# Reading a nanobody interface, swap by swap

A bulky phenylalanine stands out among the alanines of one helix in our target, a lysozyme inhibitor LprI family protein from Pleomorphomonadaceae. That helix, its neighbor and nearby loops form the site for a nanobody. All structures here are computer models, and all outcomes are predicted from them rather than measured.

Target: MTVCRRVVFSVLALTMATLSPAAGRAADPSFDCDRPKGEIETLICGDDELAALDVELAKAFAGALARSAANNVQDLRSSQDDWVKARNACRQADDKRGCAIDAYRKRLGEI

Starting nanobody: QVQLVESGGGLVQAGGSLRLSCAASGRTDIIAYMGWFRQAPGKEREFVAAINTSSGSTYYADSVKGRFTISRDNAKNTVYLQMNSLKPEDTAVYYCAALLAPGRNPRNERIYLYWGQGTQVTVSS

Numbering runs sequentially along each chain, with no antibody scheme. Swaps are always in the binder, and each mutant is compared with the parent, the best design so far.

## 1. R27L+R104A

In CDR1, Arg27 hydrogen-bonds to the backbone of target Ser68. In CDR3, Arg104 lies against target Ser30 and hydrogen-bonds to it. Does R27L+R104A strengthen or weaken the complex?

Prediction: It weakens it greatly. No reliable binding pose emerges. Neither new side chain can hydrogen-bond, a plausible cause, but we cannot divide the blame.

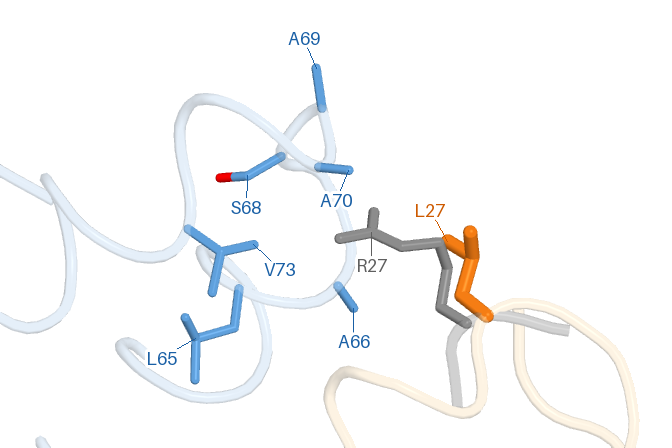
R27L near target Ser68 and Ala70, with the old side chain gray, the new one orange and target residues blue. Only one of the repeated predictions is pictured each time, with dashes for its possible hydrogen bonds; the text goes by what most predictions agree on, which may be fewer bonds.

## 2. I111V+L113E

In CDR3, Ile111 touches target Ser30 and Val55, and Leu113 touches Ala62. Is binding better or worse with I111V+L113E?

Prediction: Worse, most likely. Val111 loses Val55, while Glu113 still meets Ala62. Shorter reach and a charge against a nonpolar surface may both cost something.

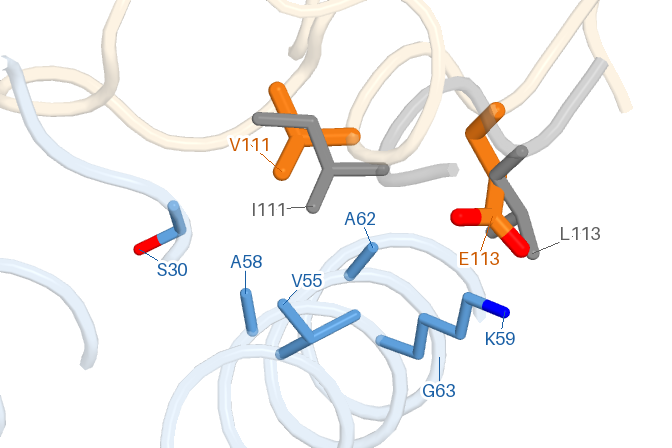
I111V+L113E near target Ser30, Val55 and Ala62.

## 3. D29Y+L100R

CDR1's Asp29 grazes target Ala70, Val73 and Arg77, while CDR3's Leu100 rests on Ala62. Imagine the parent with D29Y+L100R: how would affinity compare?

Prediction: Much lower. The model finds no convincing pose. A long, charged arginine may suit the small nonpolar Ala62 poorly, though the tyrosine could also contribute.

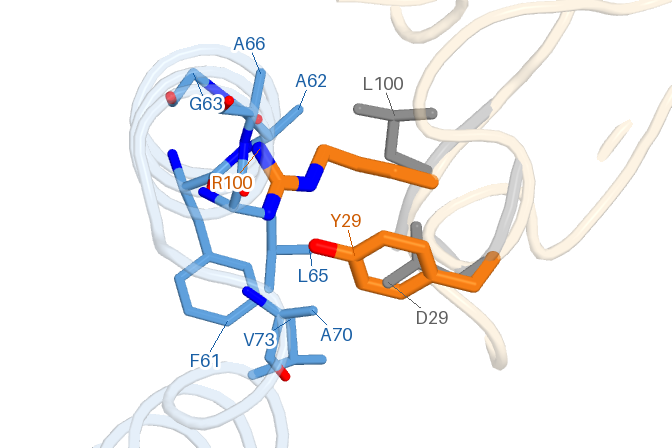
D29Y+L100R laid onto the parent's pose, near target Ala62, Leu65 and Val73.

## 4. R104A+N105V

Arg104 bonds to target Ser30. Asn105 pairs backbones with that serine and touches Phe31 and Asp32. Does R104A+N105V tighten or loosen the complex?

Prediction: It loosens it. Val105 preserves the backbone bond and both contacts, and Ala104 touches Ser30 without bonding. A smaller side chain at 104, or branching at 105, may fit this loop less well.

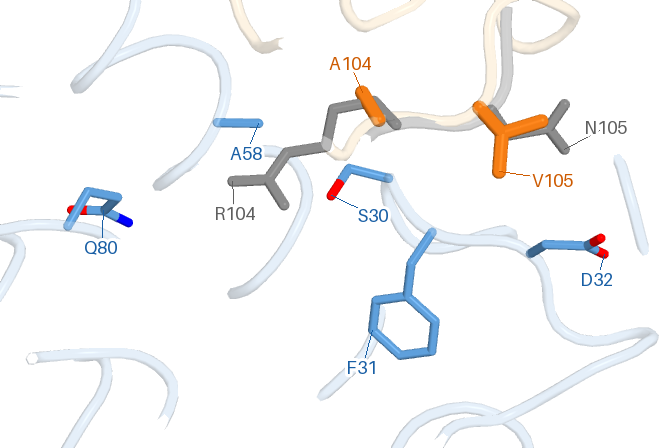
R104A+N105V beside target Ser30, Phe31 and Asp32.

## 5. R110A+L113Y

CDR3's Arg110 lies against target Val55, and Leu113 against Ala62. Can you tell whether binding improves or declines with R110A+L113Y?

Prediction: Much better, most likely, and this mutant becomes the parent. Tyr113 covers Ala62, Gly63 and Ala66, whose smallness probably lets a ring lie close. Ala110 only brushes Val55 and Lys59, perhaps relieving repulsion from that lysine. Either swap could drive the gain, which comes despite Arg104 losing its Ser30 bond.

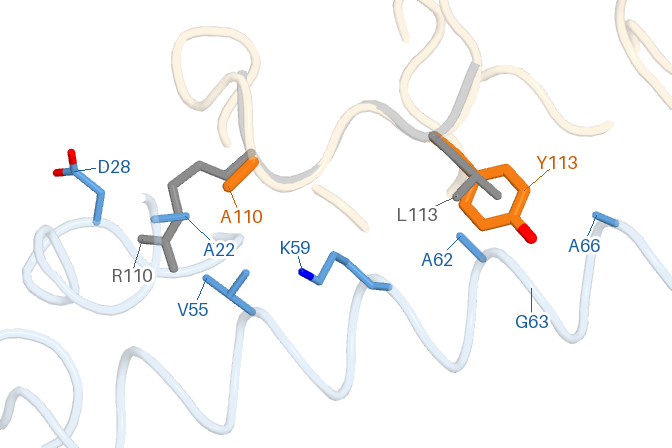
R110A+L113Y near target Val55, Lys59, Ala62 and Ala66.

## 6. D29S

Asp29 sits at the fringe, skimming target Ala70, Val73 and Arg77. With D29S alone, where would affinity stand?

Prediction: Roughly unchanged, so the parent stays. Ser29 makes no lasting contact, and binder Arg27 trades its Ala70 contact for a bond to the Ala66 backbone. The aspartate apparently contributes little.

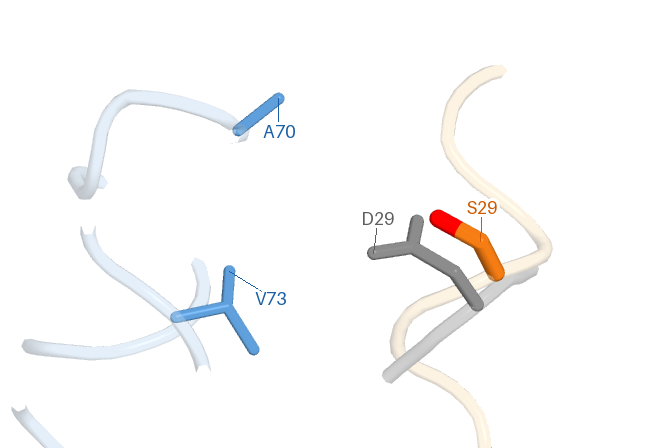
D29S near target Ala70 and Val73.

## 7. N52T

Asn52, in CDR2, has no stable contact with the target. Does N52T strengthen or weaken the complex?

Prediction: It strengthens it, and we carry the swap forward. Thr52 makes no stable contact either, but the backbone of binder Ile30 gains a hydrogen bond to target Arg77. The effect may be indirect, through how the loops settle.

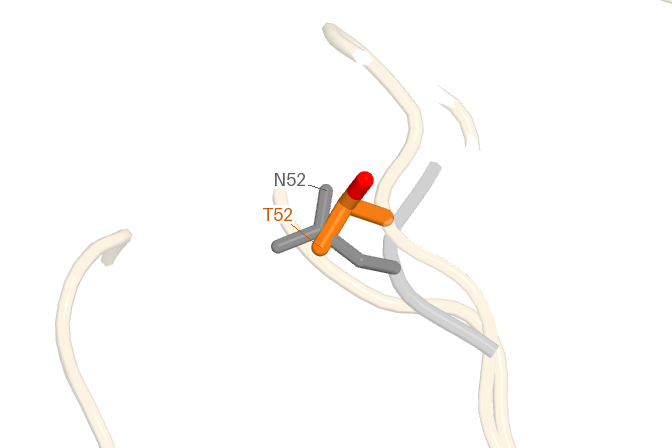
N52T, with no target residue close enough to draw.

## 8. R27L+I30V

Arg27 bonds to target Ser68 and now touches Ala70. Ile30, also in CDR1, contacts Ala66 and bonds to Arg77. Is binding better or worse with R27L+I30V?

Prediction: Far worse, most likely. Leu27 loses hold of the target, while Val30 shifts to Val73 and keeps its backbone bond. Losing arginine's reach and hydrogen bond is a likely cause, though not an isolated one.

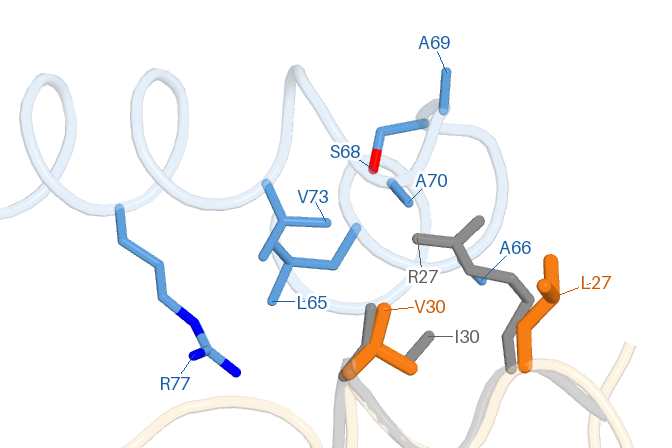
R27L+I30V near target Ala66, Ser68, Val73 and Arg77.

## 9. R27Y+A101W

Arg27 meets target Ser68 and Ala70, while CDR3's Ala101 just reaches Arg77. Picture R27Y+A101W: how would affinity compare?

Prediction: Lower. Tyr27 touches Ala70 and Val73, and Trp101 spreads over Phe61, Arg77, Gln80 and Asp81. Yet the Ser68 bond vanishes, as do the backbone bonds from binder Ile30 and Leu100 to Arg77. New backbone bonds form elsewhere, but the added bulk probably disturbs a better fit.

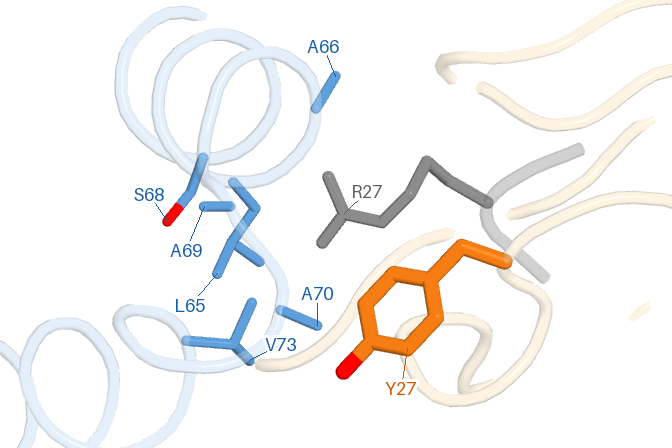
R27Y near target Ser68, Ala70 and Val73.

## 10. N105P+A110S

Asn105 runs along target Ser30, Phe31 and Asp32, and Ala110 grazes Val55 and Lys59. Does N105P+A110S firm up or weaken the complex?

Prediction: It weakens it sharply. Ser110 changes little, but Pro105 keeps only a faint touch on Asp32. Proline has no backbone NH and restricts the chain, which may explain the lost Ser30 bond. Binder Arg104 moves to target Lys37 and Glu41, and its salt bridge with the glutamate does not compensate.

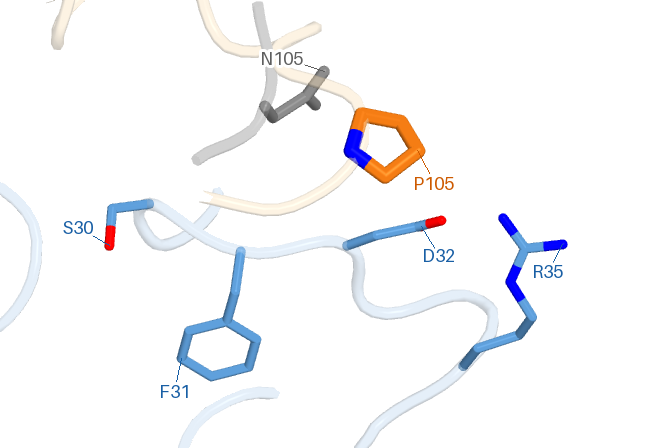
N105P near target Ser30, Phe31 and Asp32.

## 11. L100V

Leu100 rests on target Ala62, its backbone bonded to Arg77. Does binding get better or worse with L100V?

Prediction: Much worse, most likely. Val100 keeps both interactions and adds Leu65, so the contacts do not explain the drop. Perhaps leucine's length and shape fill this spot better or support the loop.

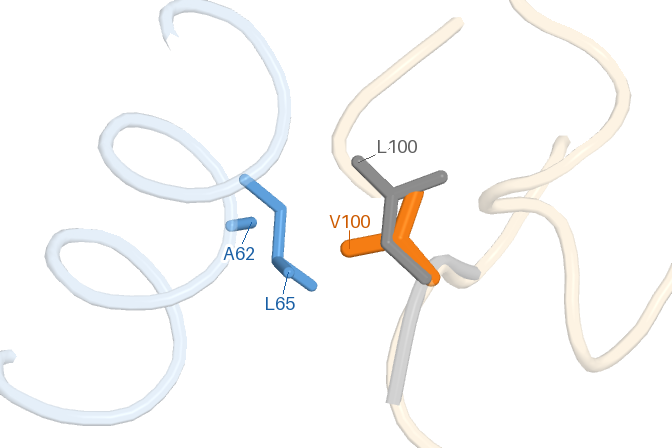
L100V near target Ala62 and Leu65.

## 12. A101V+R104Y

Ala101 scarcely meets target Arg77, and Arg104 lies on Ser30, hydrogen-bonded again in this parent. How would affinity compare with A101V+R104Y?

Prediction: Higher, and both swaps enter the parent. Val101 reaches Phe61, while Tyr104 spans Ser30 and Ala58. Added nonpolar contact with the helix plausibly helps, though neither swap is tested alone.

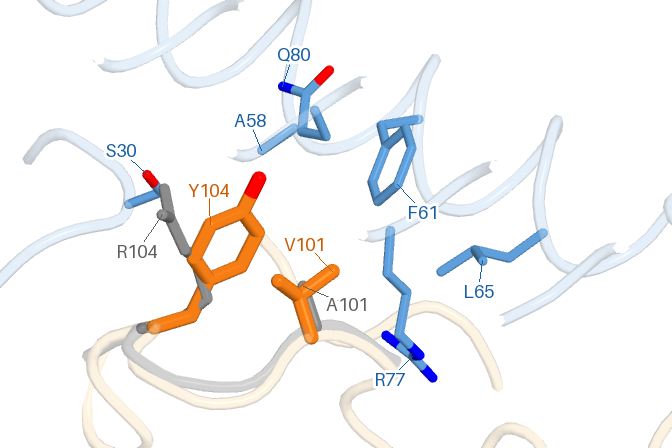
A101V+R104Y near target Ser30, Ala58 and Phe61.

## 13. Y104F+Y113F

Tyr104 covers target Ser30 and Ala58, and Tyr113 covers Ala62, Gly63 and Ala66. Does Y104F+Y113F strengthen or weaken the complex?

Prediction: It does neither, and the tyrosines stay. The phenylalanines keep all those contacts, suggesting that the hydroxyls are dispensable.

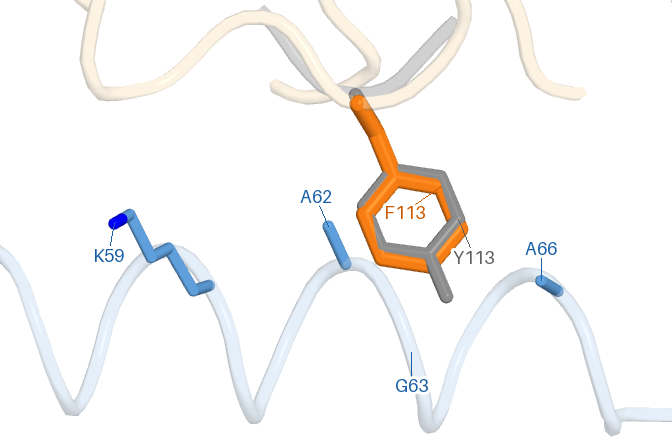
Y113F near target Ala62, Gly63 and Ala66.

## 14. L100V+V101L

Leu100 meets target Ala62 and Arg77, and Val101 touches Phe61. Is binding better or worse with L100V+V101L?

Prediction: Far worse, most likely. Val100 keeps its contacts and Leu101 spans Ala58, Phe61 and Ala62, while binder Tyr104 loses Ala58. L100V was costly alone, so it could account for this drop.

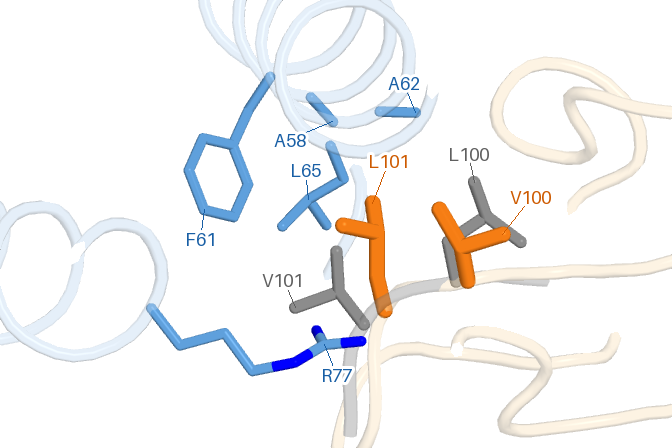
L100V+V101L near target Ala58, Phe61 and Ala62.

## 15. P102Y+I111S

CDR3's Pro102 brushes target Arg77, and Ile111 now sits on Ser30 and Ala58. Suppose we make P102Y+I111S: how would affinity compare?

Prediction: Lower. Tyr102 settles against Arg77, but Ser111 loses steady contact, and binder Asn105 slips off Phe31 and Asp32. Removing isoleucine's bulk or proline's rigidity may unsettle the loop.

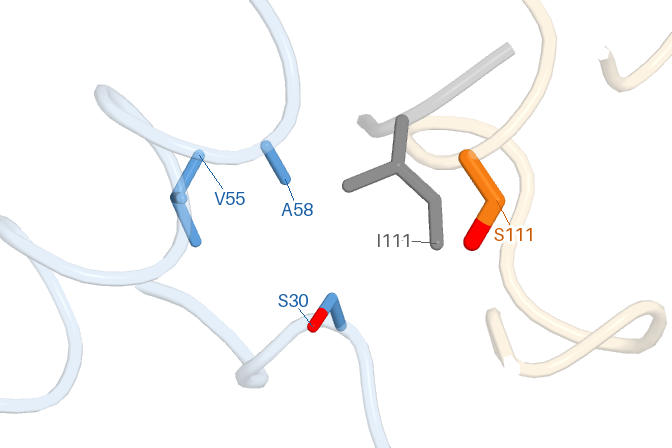
I111S near target Ser30, Val55 and Ala58.

## 16. Y104L+Y113H

Tyr104 bridges target Ser30 and Ala58, while Tyr113 lies across Ala62, Gly63 and Ala66. Does Y104L+Y113H tighten or loosen the complex?

Prediction: Neither, so the parent stands. Leu104 keeps only Ser30 and His113 only Ala62, though binder Val101 gains Ala62. The tyrosines' wider coverage seems not to be essential.

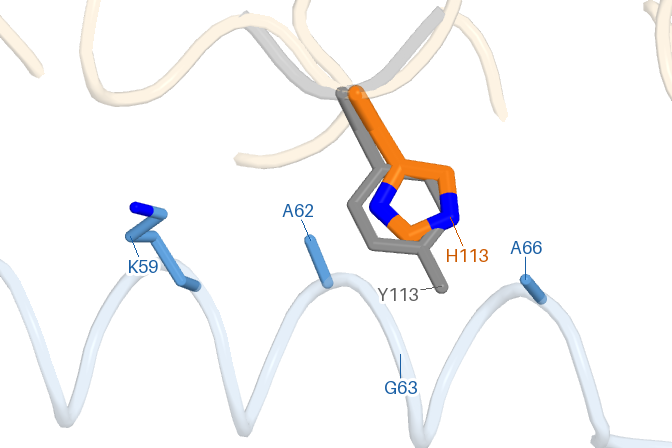
Y113H near target Lys59, Ala62 and Ala66.

## 17. L100G+Y114H

Leu100 contacts target Ala62 and Arg77, and CDR3's Tyr114 skims Ala66. Does binding get better or worse with L100G+Y114H?

Prediction: Much worse, most likely. Gly100 keeps the backbone bond but loses Ala62. His114 has no steady contact, and binder Tyr113 loses Ala66. Removing leucine probably leaves a gap, although the histidine may share responsibility.

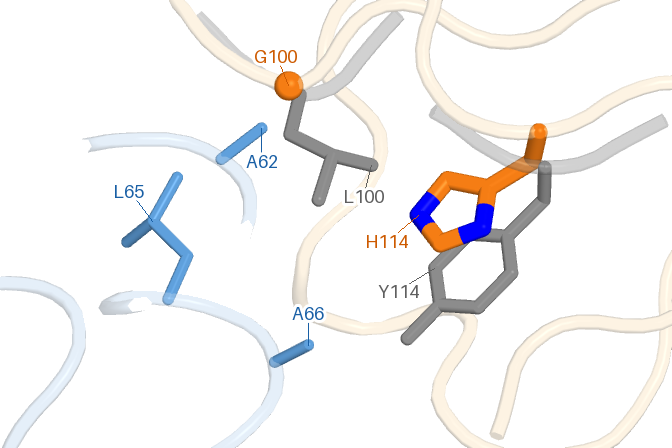
L100G+Y114H near target Ala62, Leu65 and Ala66.

## What the target wants

The best design is mutant 12, carrying N52T+A101V+R104Y+R110A+L113Y. It has a confidently modelled interface and is predicted to bind far better than the start.

Final nanobody: QVQLVESGGGLVQAGGSLRLSCAASGRTDIIAYMGWFRQAPGKEREFVAAITTSSGSTYYADSVKGRFTISRDNAKNTVYLQMNSLKPEDTAVYYCAALLVPGYNPRNEAIYYYWGQGTQVTVSS

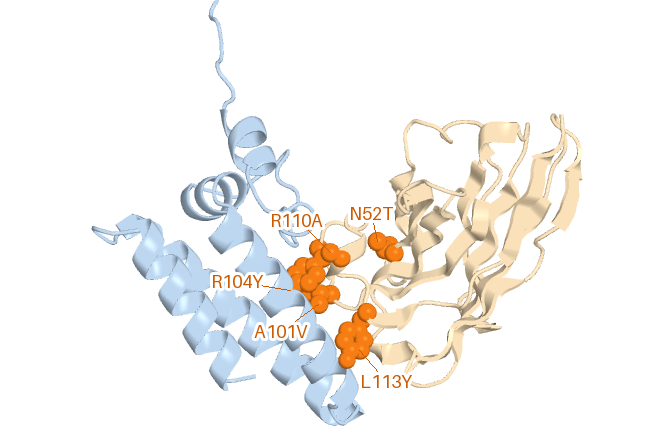
The final complex, target pale blue and binder pale orange, with side chains that differ from the start as orange spheres.

The predictions favor nonpolar cover for the target helix from Ala58 to Ala66. Leucine at binder position 100 has the clearest case, since every mutant replacing it fares far worse. Around it, the models favor valine at 101 against Phe61, isoleucine at 111, and sizeable uncharged side chains at 104 (tyrosine, phenylalanine or leucine) and 113 (tyrosine, phenylalanine or histidine). Alanine at 110 accompanies the largest gain, and threonine at 52 seems to help indirectly.

Hydrogen bonds frame this patch: binder Arg27 to target Ser68, Asn105 to Ser30, Asn108 to Asp28 and Pro29, and the backbones of Ile30 and Leu100 to Arg77.

Mostly on the evidence of paired swaps, the predictions discourage replacing Arg27, shrinking Ile111, putting proline at 105 or tryptophan at 101, and placing charge against Ala62. Extra contacts alone do not guarantee better predicted binding.